Designing a minibinder against MPT46

The target is MPT46 from Nocardia cyriacigeorgica; the sequence shown may be a single domain of the protein.

Target sequence: MFAEKSTDVVAVTGESFDREVLHADGPVLVDFWAPWCTTCRAMAPMIAELAAEHAGRLTVAAIDAAAHPEPAHDYGVVSIPSILLFSGGTVQKRIVGVHTKASLLRELSDFLAAHASSTENLSNRPELEA

Starting binder, 82 residues: QNYPGQQYLIIFRDGGKVKQLAFEKKEDEDEDDYEFYISDKDITKSKEEFLEELDDIFEKYDVDEKTKKQAKKLAKKFFKKR

Predicted complex (target, then binder):
Amino acid sequence: MFAEKSTDVVAVTGESFDREVLHADGPVLVDFWAPWCTTCRAMAPMIAELAAEHAGRLTVAAIDAAAHPEPAHDYGVVSIPSILLFSGGTVQKRIVGVHTKASLLRELSDFLAAHASSTENLSNRPELEA
Amino acid sequence: QNYPGQQYLIIFRDGGKVKQLAFEKKEDEDEDDYEFYISDKDITKSKEEFLEELDDIFEKYDVDEKTKKQAKKLAKKFFKKR
């Protein structure tokens, strides 16, 4: 069922981005990369490790921005590698450039603490004033 | 620390097509020594139109100052060589 390296990371396209990222049932990490980007490829093993370690709590997706350019255009990604953290269909954080696994885990830990449980599961709107 | 390992990929619309201008940092020499390539060789957008699209992206997504400055520098360099 699971291919080795791709089993824990969802390969996303321009066509599947809406379903796999924007309408995911929880927080999503999206890795924007391109085949010519050697620093992006250097981070790939770390992204796969994060995906395996957070299975069930975080969807980890990767998109080849050169092959599927519309999401990078739509979300203002102008450099790679870039990691965008989504929750509820909106970007919550941008992590630009190459990072250590420890650095990514700190960023991710803060993000998951803020978004691990929706405080209002039945509402997608900001709190209304009385 | 700066954002090490940052390579630039600017995706833009030109003549109804989506095109890519990529700037890949060369390893050895100068931290500002980038090579560029593009997905389509026929660019009809002017430098001014391109920089306006970049500014719109930067404003919409609150892109950091270092990334904005470098992306614009590389784009201007690209159009100067044309």

The site on the target spans Trp36 to Thr39, a partly helical stretch from Ala65 to Tyr75, the loop from Gly76 to Ile80, and Arg94 to Val98. All structures here are models of the complex, and all outcomes are predicted rather than measured. Each design makes changes to the template, the best binder so far, and is compared with it. Residues belong to the binder unless marked as the target's.

1. Problem: In the starting template, loop residue Val63 only grazes target Gly76. Would p.Val63Tyr alter predicted binding? Solution: Yes, the design is predicted to bind much more strongly and becomes the template. Tyr63 lies against target Val78 and Arg94, hydrogen-bonding to Arg94 and to the backbone of target Gly76 and Val78. Ile57 also gains contact with target Val78. A long aromatic side chain with a hydroxyl tip probably reaches polar partners that valine cannot.

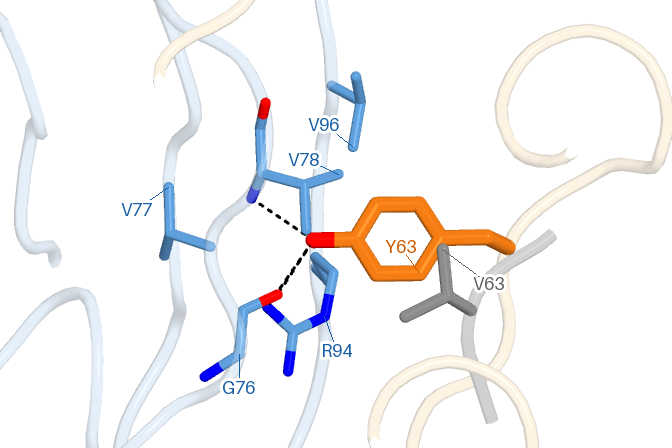
The change p.Val63Tyr near target Gly76, Val78 and Arg94, with the old side chain gray, the new one orange and target residues blue. These views use one predicted model apiece and draw its polar contacts as dashes; some don't hold up in repeat predictions, and the text doesn't count them.

2. Problem: Loop residue Glu27 has no lasting target contact, and Thr67, in the second helix, brushes target Val78. What is the expected outcome of p.Glu27Arg with p.Thr67Ser? Solution: Probably greatly diminished binding. Neither new residue holds a contact, and Pro4 and Gly5 lose their backbone hydrogen bonds to target Val98 and Thr39. The local contacts do not explain so large an effect.

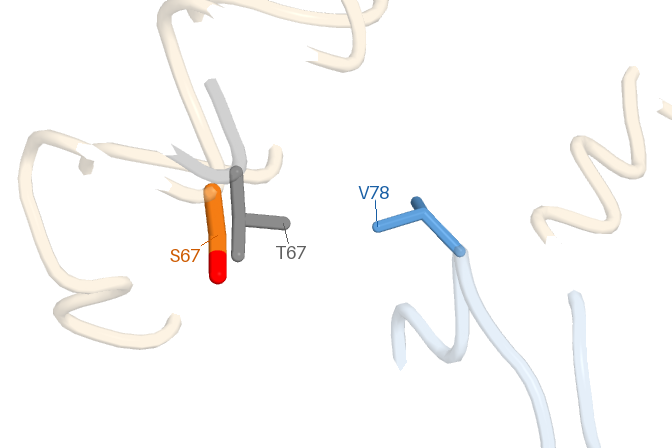
The change p.Thr67Ser beside target Val78.

3. Problem: In the N-terminal loop, Pro4 forms a backbone hydrogen bond with target Val98, while Gln6 hydrogen-bonds to target Ser79 and rests on it and target Val96. Would p.Pro4Met with p.Gln6Tyr be expected to raise or lower binding? Solution: Lower it sharply, most likely. Met4 merely skims target Thr39, Tyr6 lies on target Gly97, and the old hydrogen bonds are gone. Losing proline's rigidity or glutamine's amide could each unsettle the loop.

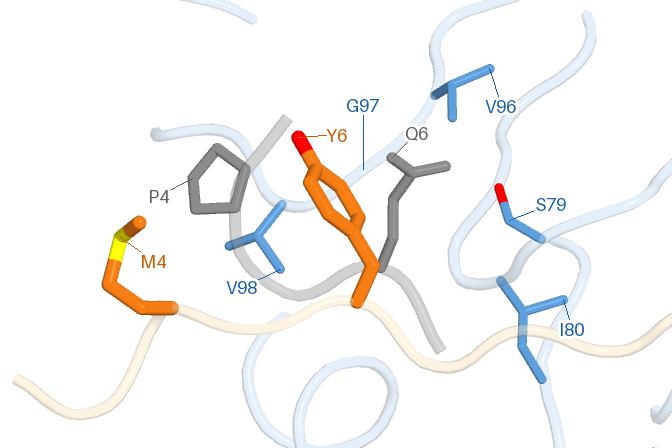
The changes p.Pro4Met and p.Gln6Tyr near target Ser79, Val96, Gly97 and Val98.

4. Problem: Tyr8, in the first strand, touches target Ser79, and Ala22, in the second, touches target Trp36. Is p.Tyr8Phe with p.Ala22Leu deleterious to binding? Solution: Yes, severely so in the prediction. Both new residues keep those partners, but Pro4 and Gly5 lose their hydrogen bonds to the target. The missing hydroxyl or the added bulk may shift the binder; this design cannot distinguish them.

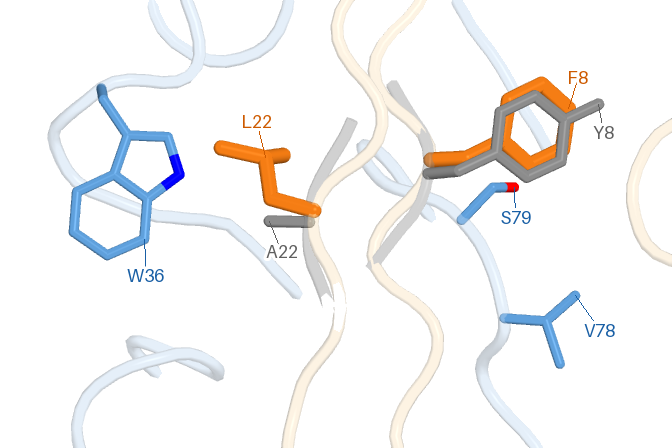
The changes p.Tyr8Phe and p.Ala22Leu beside target Trp36 and Ser79.

5. Problem: Leu9, in the first strand, nestles against target Trp36, Ala65 and Ile80 and pairs its backbone with target Val78; Pro4 bonds to target Val98. Would p.Pro4Ala with p.Leu9Tyr make a difference to binding? Solution: Yes, modelled binding is far weaker. Tyr9 retains leucine's contacts and adds hydrogen bonds to the backbone of target Ala65 and Ala66. However, Ala4 has no stable contact, Gln20 leaves target Ala66, and Glu24 leaves target Trp36. The ring may crowd its neighbours, though the loss of proline could also be responsible.

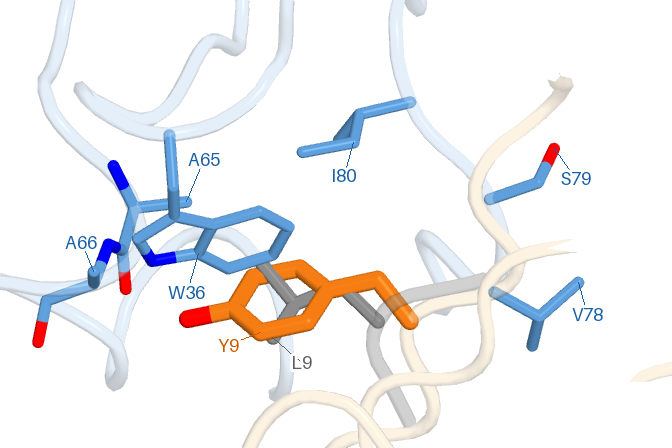
The change p.Leu9Tyr among target Trp36, Ala65, Ala66 and Ile80.

6. Problem: Leu54, in the first helix, makes only glancing contact with target Val78. What outcome is expected from p.Leu54Val? Solution: Probably much poorer binding. Val54 falls out of contact, and despite some new packing elsewhere, the hydrogen bonds from Glu53 to target His73 and from Pro4 to target Val98 disappear. Valine is shorter and less suited to helices, so it may disturb how this helix sits.

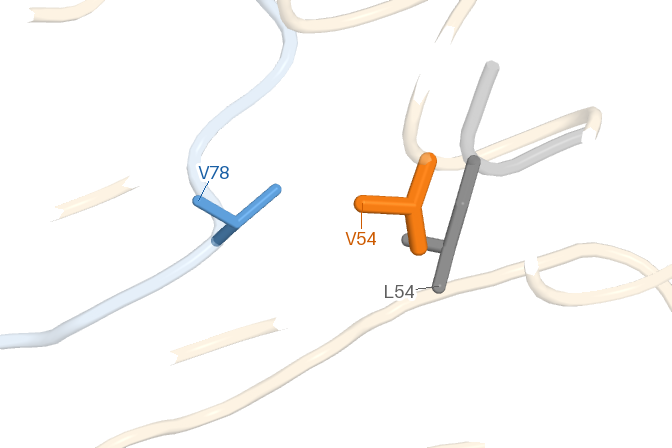
The change p.Leu54Val beside target Val78.

7. Problem: Loop residue Gln7 lies on target Trp36 and Cys37 and pairs its backbone with target Ile80; Pro4 bonds to target Val98. Should p.Pro4Ala with p.Gln7Leu raise or lower binding? Solution: The prediction is a steep fall. Leu7 preserves glutamine's contacts, but Ala4 trades the backbone bond for a faint touch on target Thr39, and Glu24 loses target Trp36. Every replacement of Pro4 so far has fared badly, suggesting that it shapes the loop, although none comes alone.

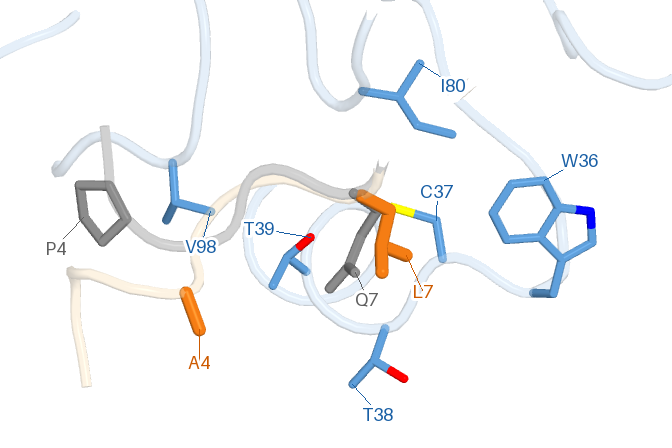
The changes p.Pro4Ala and p.Gln7Leu near target Trp36, Thr39, Ile80 and Val98.

8. Problem: Glu53, in the first helix, hydrogen-bonds to target His73, and Tyr63 to target Gly76, Val78 and Arg94. Is p.Glu53Val with p.Tyr63Leu deleterious? Solution: Yes, it is predicted to be highly deleterious. The binder finds no reliable placement, so new contacts cannot be described. Neither replacement side chain can hydrogen-bond, a plausible cause, but their separate effects are unknown.

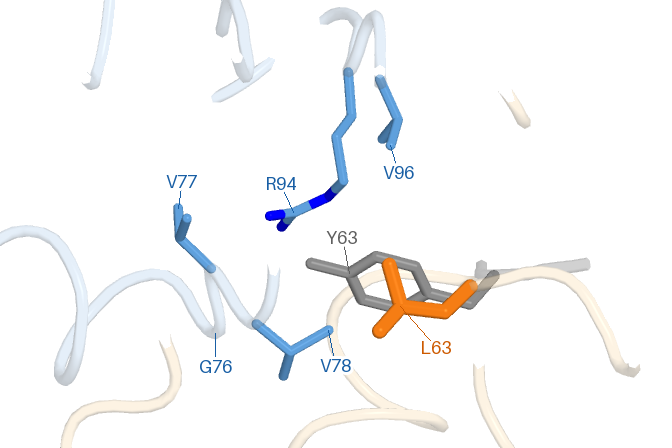
The change p.Tyr63Leu, overlaid on the template's pose, near target Gly76, Val78 and Arg94.

9. Problem: Loop residue Tyr61 covers target Tyr75, Gly76 and Arg94 and hydrogen-bonds to the backbone of target Asp74. Would p.Tyr61Asp leave the binder binding any differently? Solution: Yes, far more weakly by prediction, and again its position on the target is uncertain. Aspartate probably cannot replace the ring's broad surface, and it may bring an unfavorable charge near target Asp74.

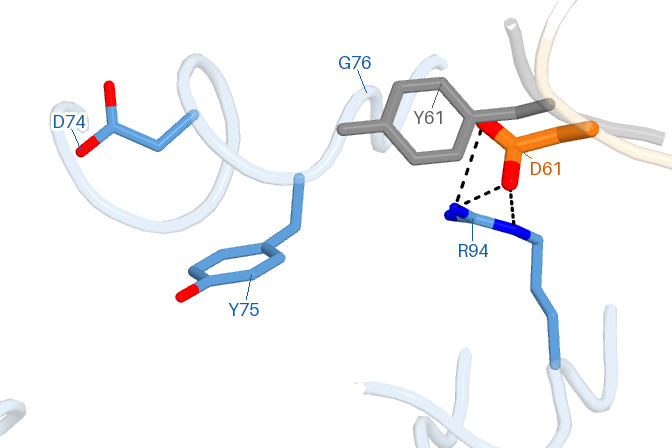
The change p.Tyr61Asp near target Asp74, Tyr75, Gly76 and Arg94.

10. Problem: Glu27 makes no persistent target contact, while Tyr37, in the third strand, leans on target Trp36. What is the expected outcome of p.Glu27Asp with p.Tyr37Pro? Solution: Probably a large loss of binding. Asp27 stays clear of the target, and Pro37 and Ile38 touch target Trp36, but Val18 loses target Glu70 and Glu53 its bond to target His73. Proline lacks a backbone NH and may distort the sheet, though a contribution from Asp27 is not excluded.

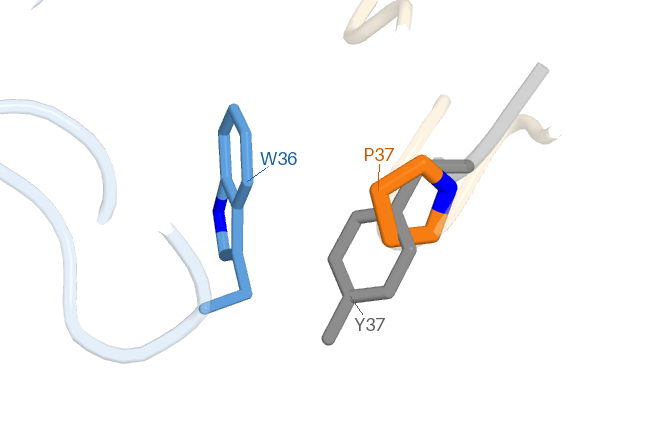
The change p.Tyr37Pro beside target Trp36.

11. Problem: Gln20, in the second strand, touches target Ala66 and hydrogen-bonds to its backbone. Would p.Gln20Ile be expected to raise or lower binding? Solution: Lower it, most likely. Ile20 contacts target Pro69 instead. Some packing is gained elsewhere, but Leu9 loses target Trp36 and Pro4 its bond to target Val98. A side chain that branches close to the backbone may fit poorly against target Ala66.

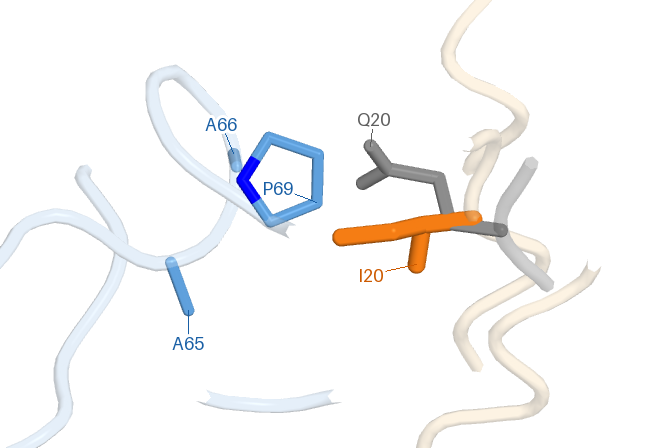
The change p.Gln20Ile near target Ala66 and Pro69.

12. Problem: Ile11, in the first strand, rests on target Pro69 and His73, and Gln20 contacts target Ala66. Is p.Ile11Pro with p.Gln20Tyr deleterious? Solution: No, it is predicted to be advantageous, and this design becomes the template. Pro11 sits against target Ala72 and His73, and Tyr20 against target Ala66. Leu9 gains target Ala66 and Val18 gains target His73, while Arg13 loses a salt bridge to target Glu70 and Tyr61 its bond to target Asp74. Snugger packing along the target's helix may outweigh those losses, but neither change can be credited alone.

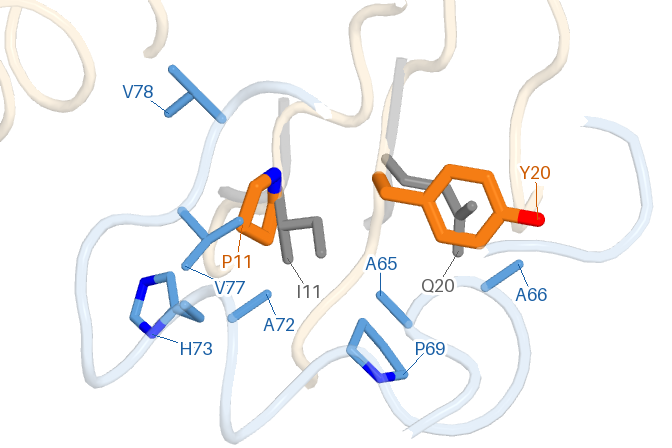
The changes p.Ile11Pro and p.Gln20Tyr near target Ala66, Pro69, Ala72 and His73.

13. Problem: In this template, Gln6 lies against target Ser79. Would p.Gln6Tyr by itself alter binding? Solution: Yes, weaker binding is predicted. Tyr6 only brushes target Ser79, Ile80, Pro81 and Gly97, and Tyr3 loses target Val96. The rigid ring seems to settle here less well than flexible glutamine, which may also account for part of the result in design 3.

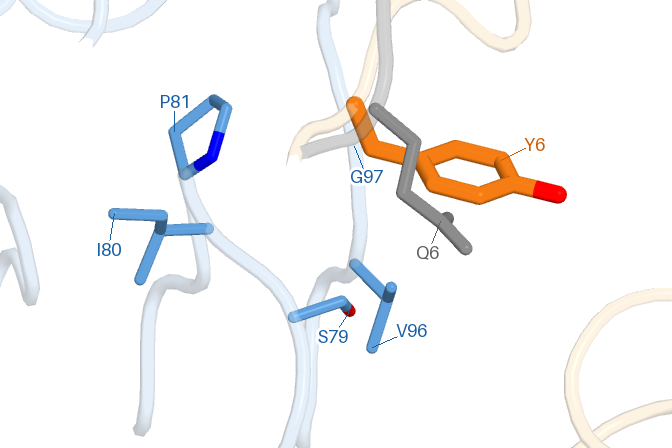
The change p.Gln6Tyr near target Ser79, Ile80, Pro81 and Gly97.

14. Problem: Gln7 and Glu24, the latter in the second strand, both touch target Trp36, and Gln7 pairs its backbone with target Ile80. What is the expected outcome of p.Gln7Ala with p.Glu24Gln? Solution: Probably improved binding, making this the template. Ala7 keeps glutamine's contacts. Gln24 stays on target Trp36 and adds hydrogen bonds to the backbone of target Trp36 and Thr38 and to that threonine's side chain. An amide can donate hydrogen bonds where a carboxylate cannot, which may explain the gain, although the smaller Ala7 could also help.

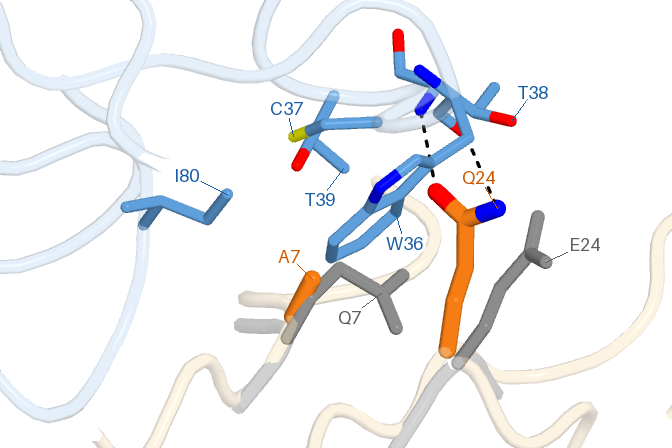
The changes p.Gln7Ala and p.Glu24Gln near target Trp36, Thr38 and Ile80.

15. Problem: Leu9 now fits among target Trp36, Ala65, Ala66 and Ile80, still paired with the backbone of target Val78. Should p.Leu9Trp raise or lower binding? Solution: Lower it greatly, according to the model. Trp9 keeps these contacts and extends its packing to target Ala72, Val78 and Ser79, yet Ile10 loses target Val78 and Tyr63 its bond to target Arg94. The indole probably takes too much room and displaces other parts of the interface, as tyrosine may in design 5.

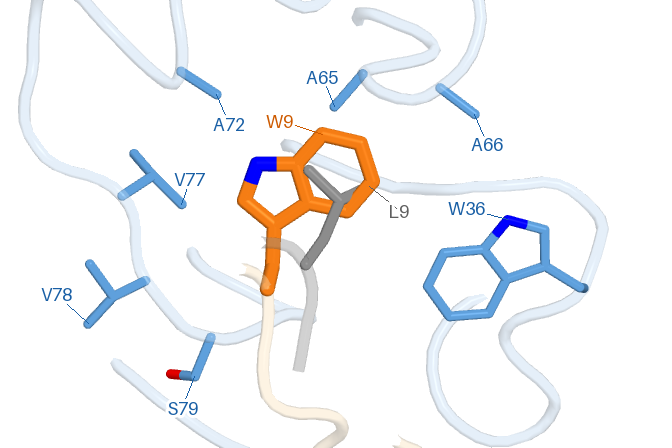
The change p.Leu9Trp among target Trp36, Ala65, Ala66, Ala72 and Val78.

16. Problem: Gln24 hydrogen-bonds to target Trp36 and Thr38, and Phe58, in the first helix, presses on target Val78. Is p.Gln24Leu with p.Phe58Ile deleterious? Solution: Yes, binding is expected to fall. Leu24 touches target Trp36 without hydrogen bonding, and Ile58 holds no contact. Ile10 and Ile57 also leave target Val78, and Tyr63 loses its bond to target Arg94. Both the missing amide and the thinner hydrophobic cover could contribute.

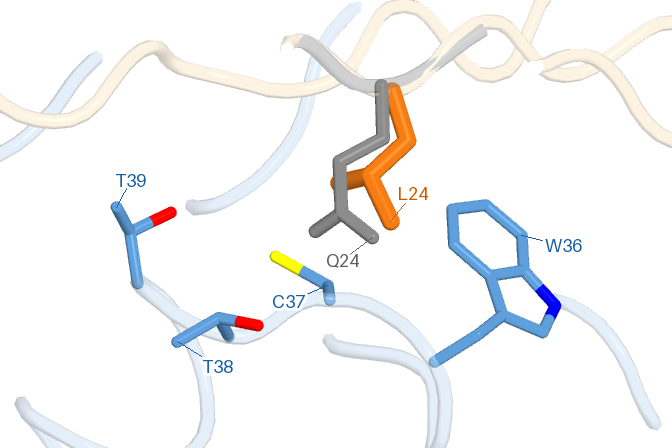
The change p.Gln24Leu near target Trp36 and Thr38.

17. Problem: Pro11 touches target Ala72, His73 and Val78, and Tyr20 lies on target Ala66. Would p.Pro11Tyr with p.Tyr20Val make a difference to binding? Solution: Yes, the prediction is much weaker binding. Tyr11 meets target Pro69, Ala72 and His73 and hydrogen-bonds to the backbone of target Val77, while Val20 still touches target Ala66. Leu9 gains target Val78 but loses target Ala65 and Ala66, and Ile10 loses target Val78. Bulk at position 11 or branching at position 20 may push the strands out of place.

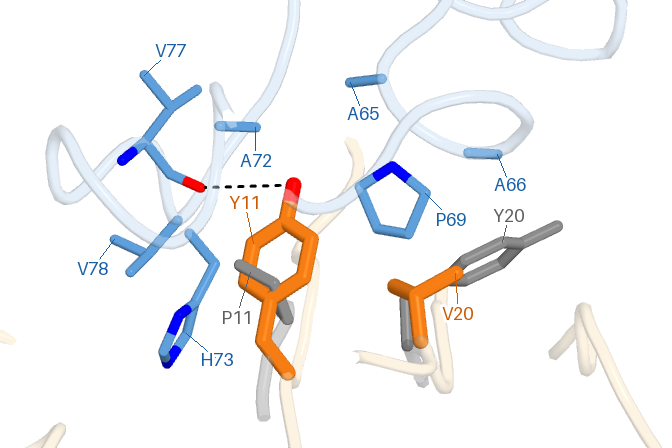
The changes p.Pro11Tyr and p.Tyr20Val near target Ala66, Pro69, Ala72, His73 and Val77.

The best binder overall is design 14, which carries p.Gln7Ala, p.Ile11Pro, p.Gln20Tyr, p.Glu24Gln and p.Val63Tyr. Its interface is modelled with confidence, and it is predicted to bind far better than the starting binder.

Final sequence: QNYPGQAYLIPFRDGGKVKYLAFQKKEDEDEDDYEFYISDKDITKSKEEFLEELDDIFEKYDYDEKTKKQAKKLAKKFFKKR

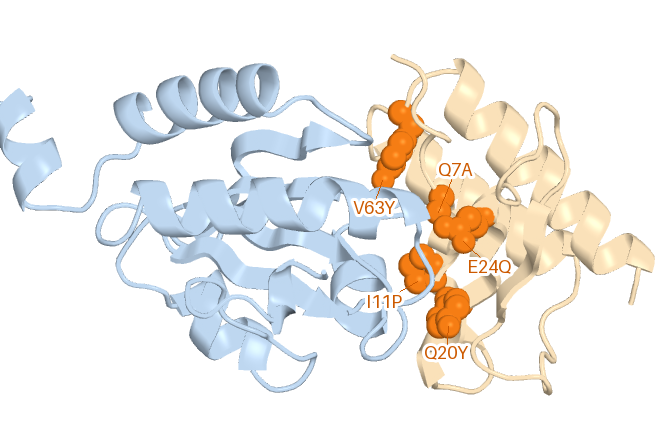
The whole final complex, with the target pale blue, the binder pale orange and side chains that differ from the start as orange spheres.

For this target, the predictions favor a binder whose positions 7 and 9 pair with the backbone of target Ile80 and Val78, with a medium-sized leucine at 9. They favor tyrosines at 61 and 63, covering the region around target Gly76 and Arg94 and supplying hydrogen bonds from 63. Hydrophobic Leu54, Ile57 and Phe58 sit by target Val78, and Glu53 bonds to target His73. On evidence from paired changes, the predictions also favor proline at 11 with tyrosine at 20 along the target's helix, and alanine at 7 with a hydrogen-bonding glutamine at 24 by target Trp36 and Thr38.

They argue against large rings at 6 and 9, aspartate at 61, valine at 54 and isoleucine at 20 and, less certainly, against replacing Pro4 or putting proline at 37. A side chain that gains contacts of its own is not favored when it costs its neighbours theirs.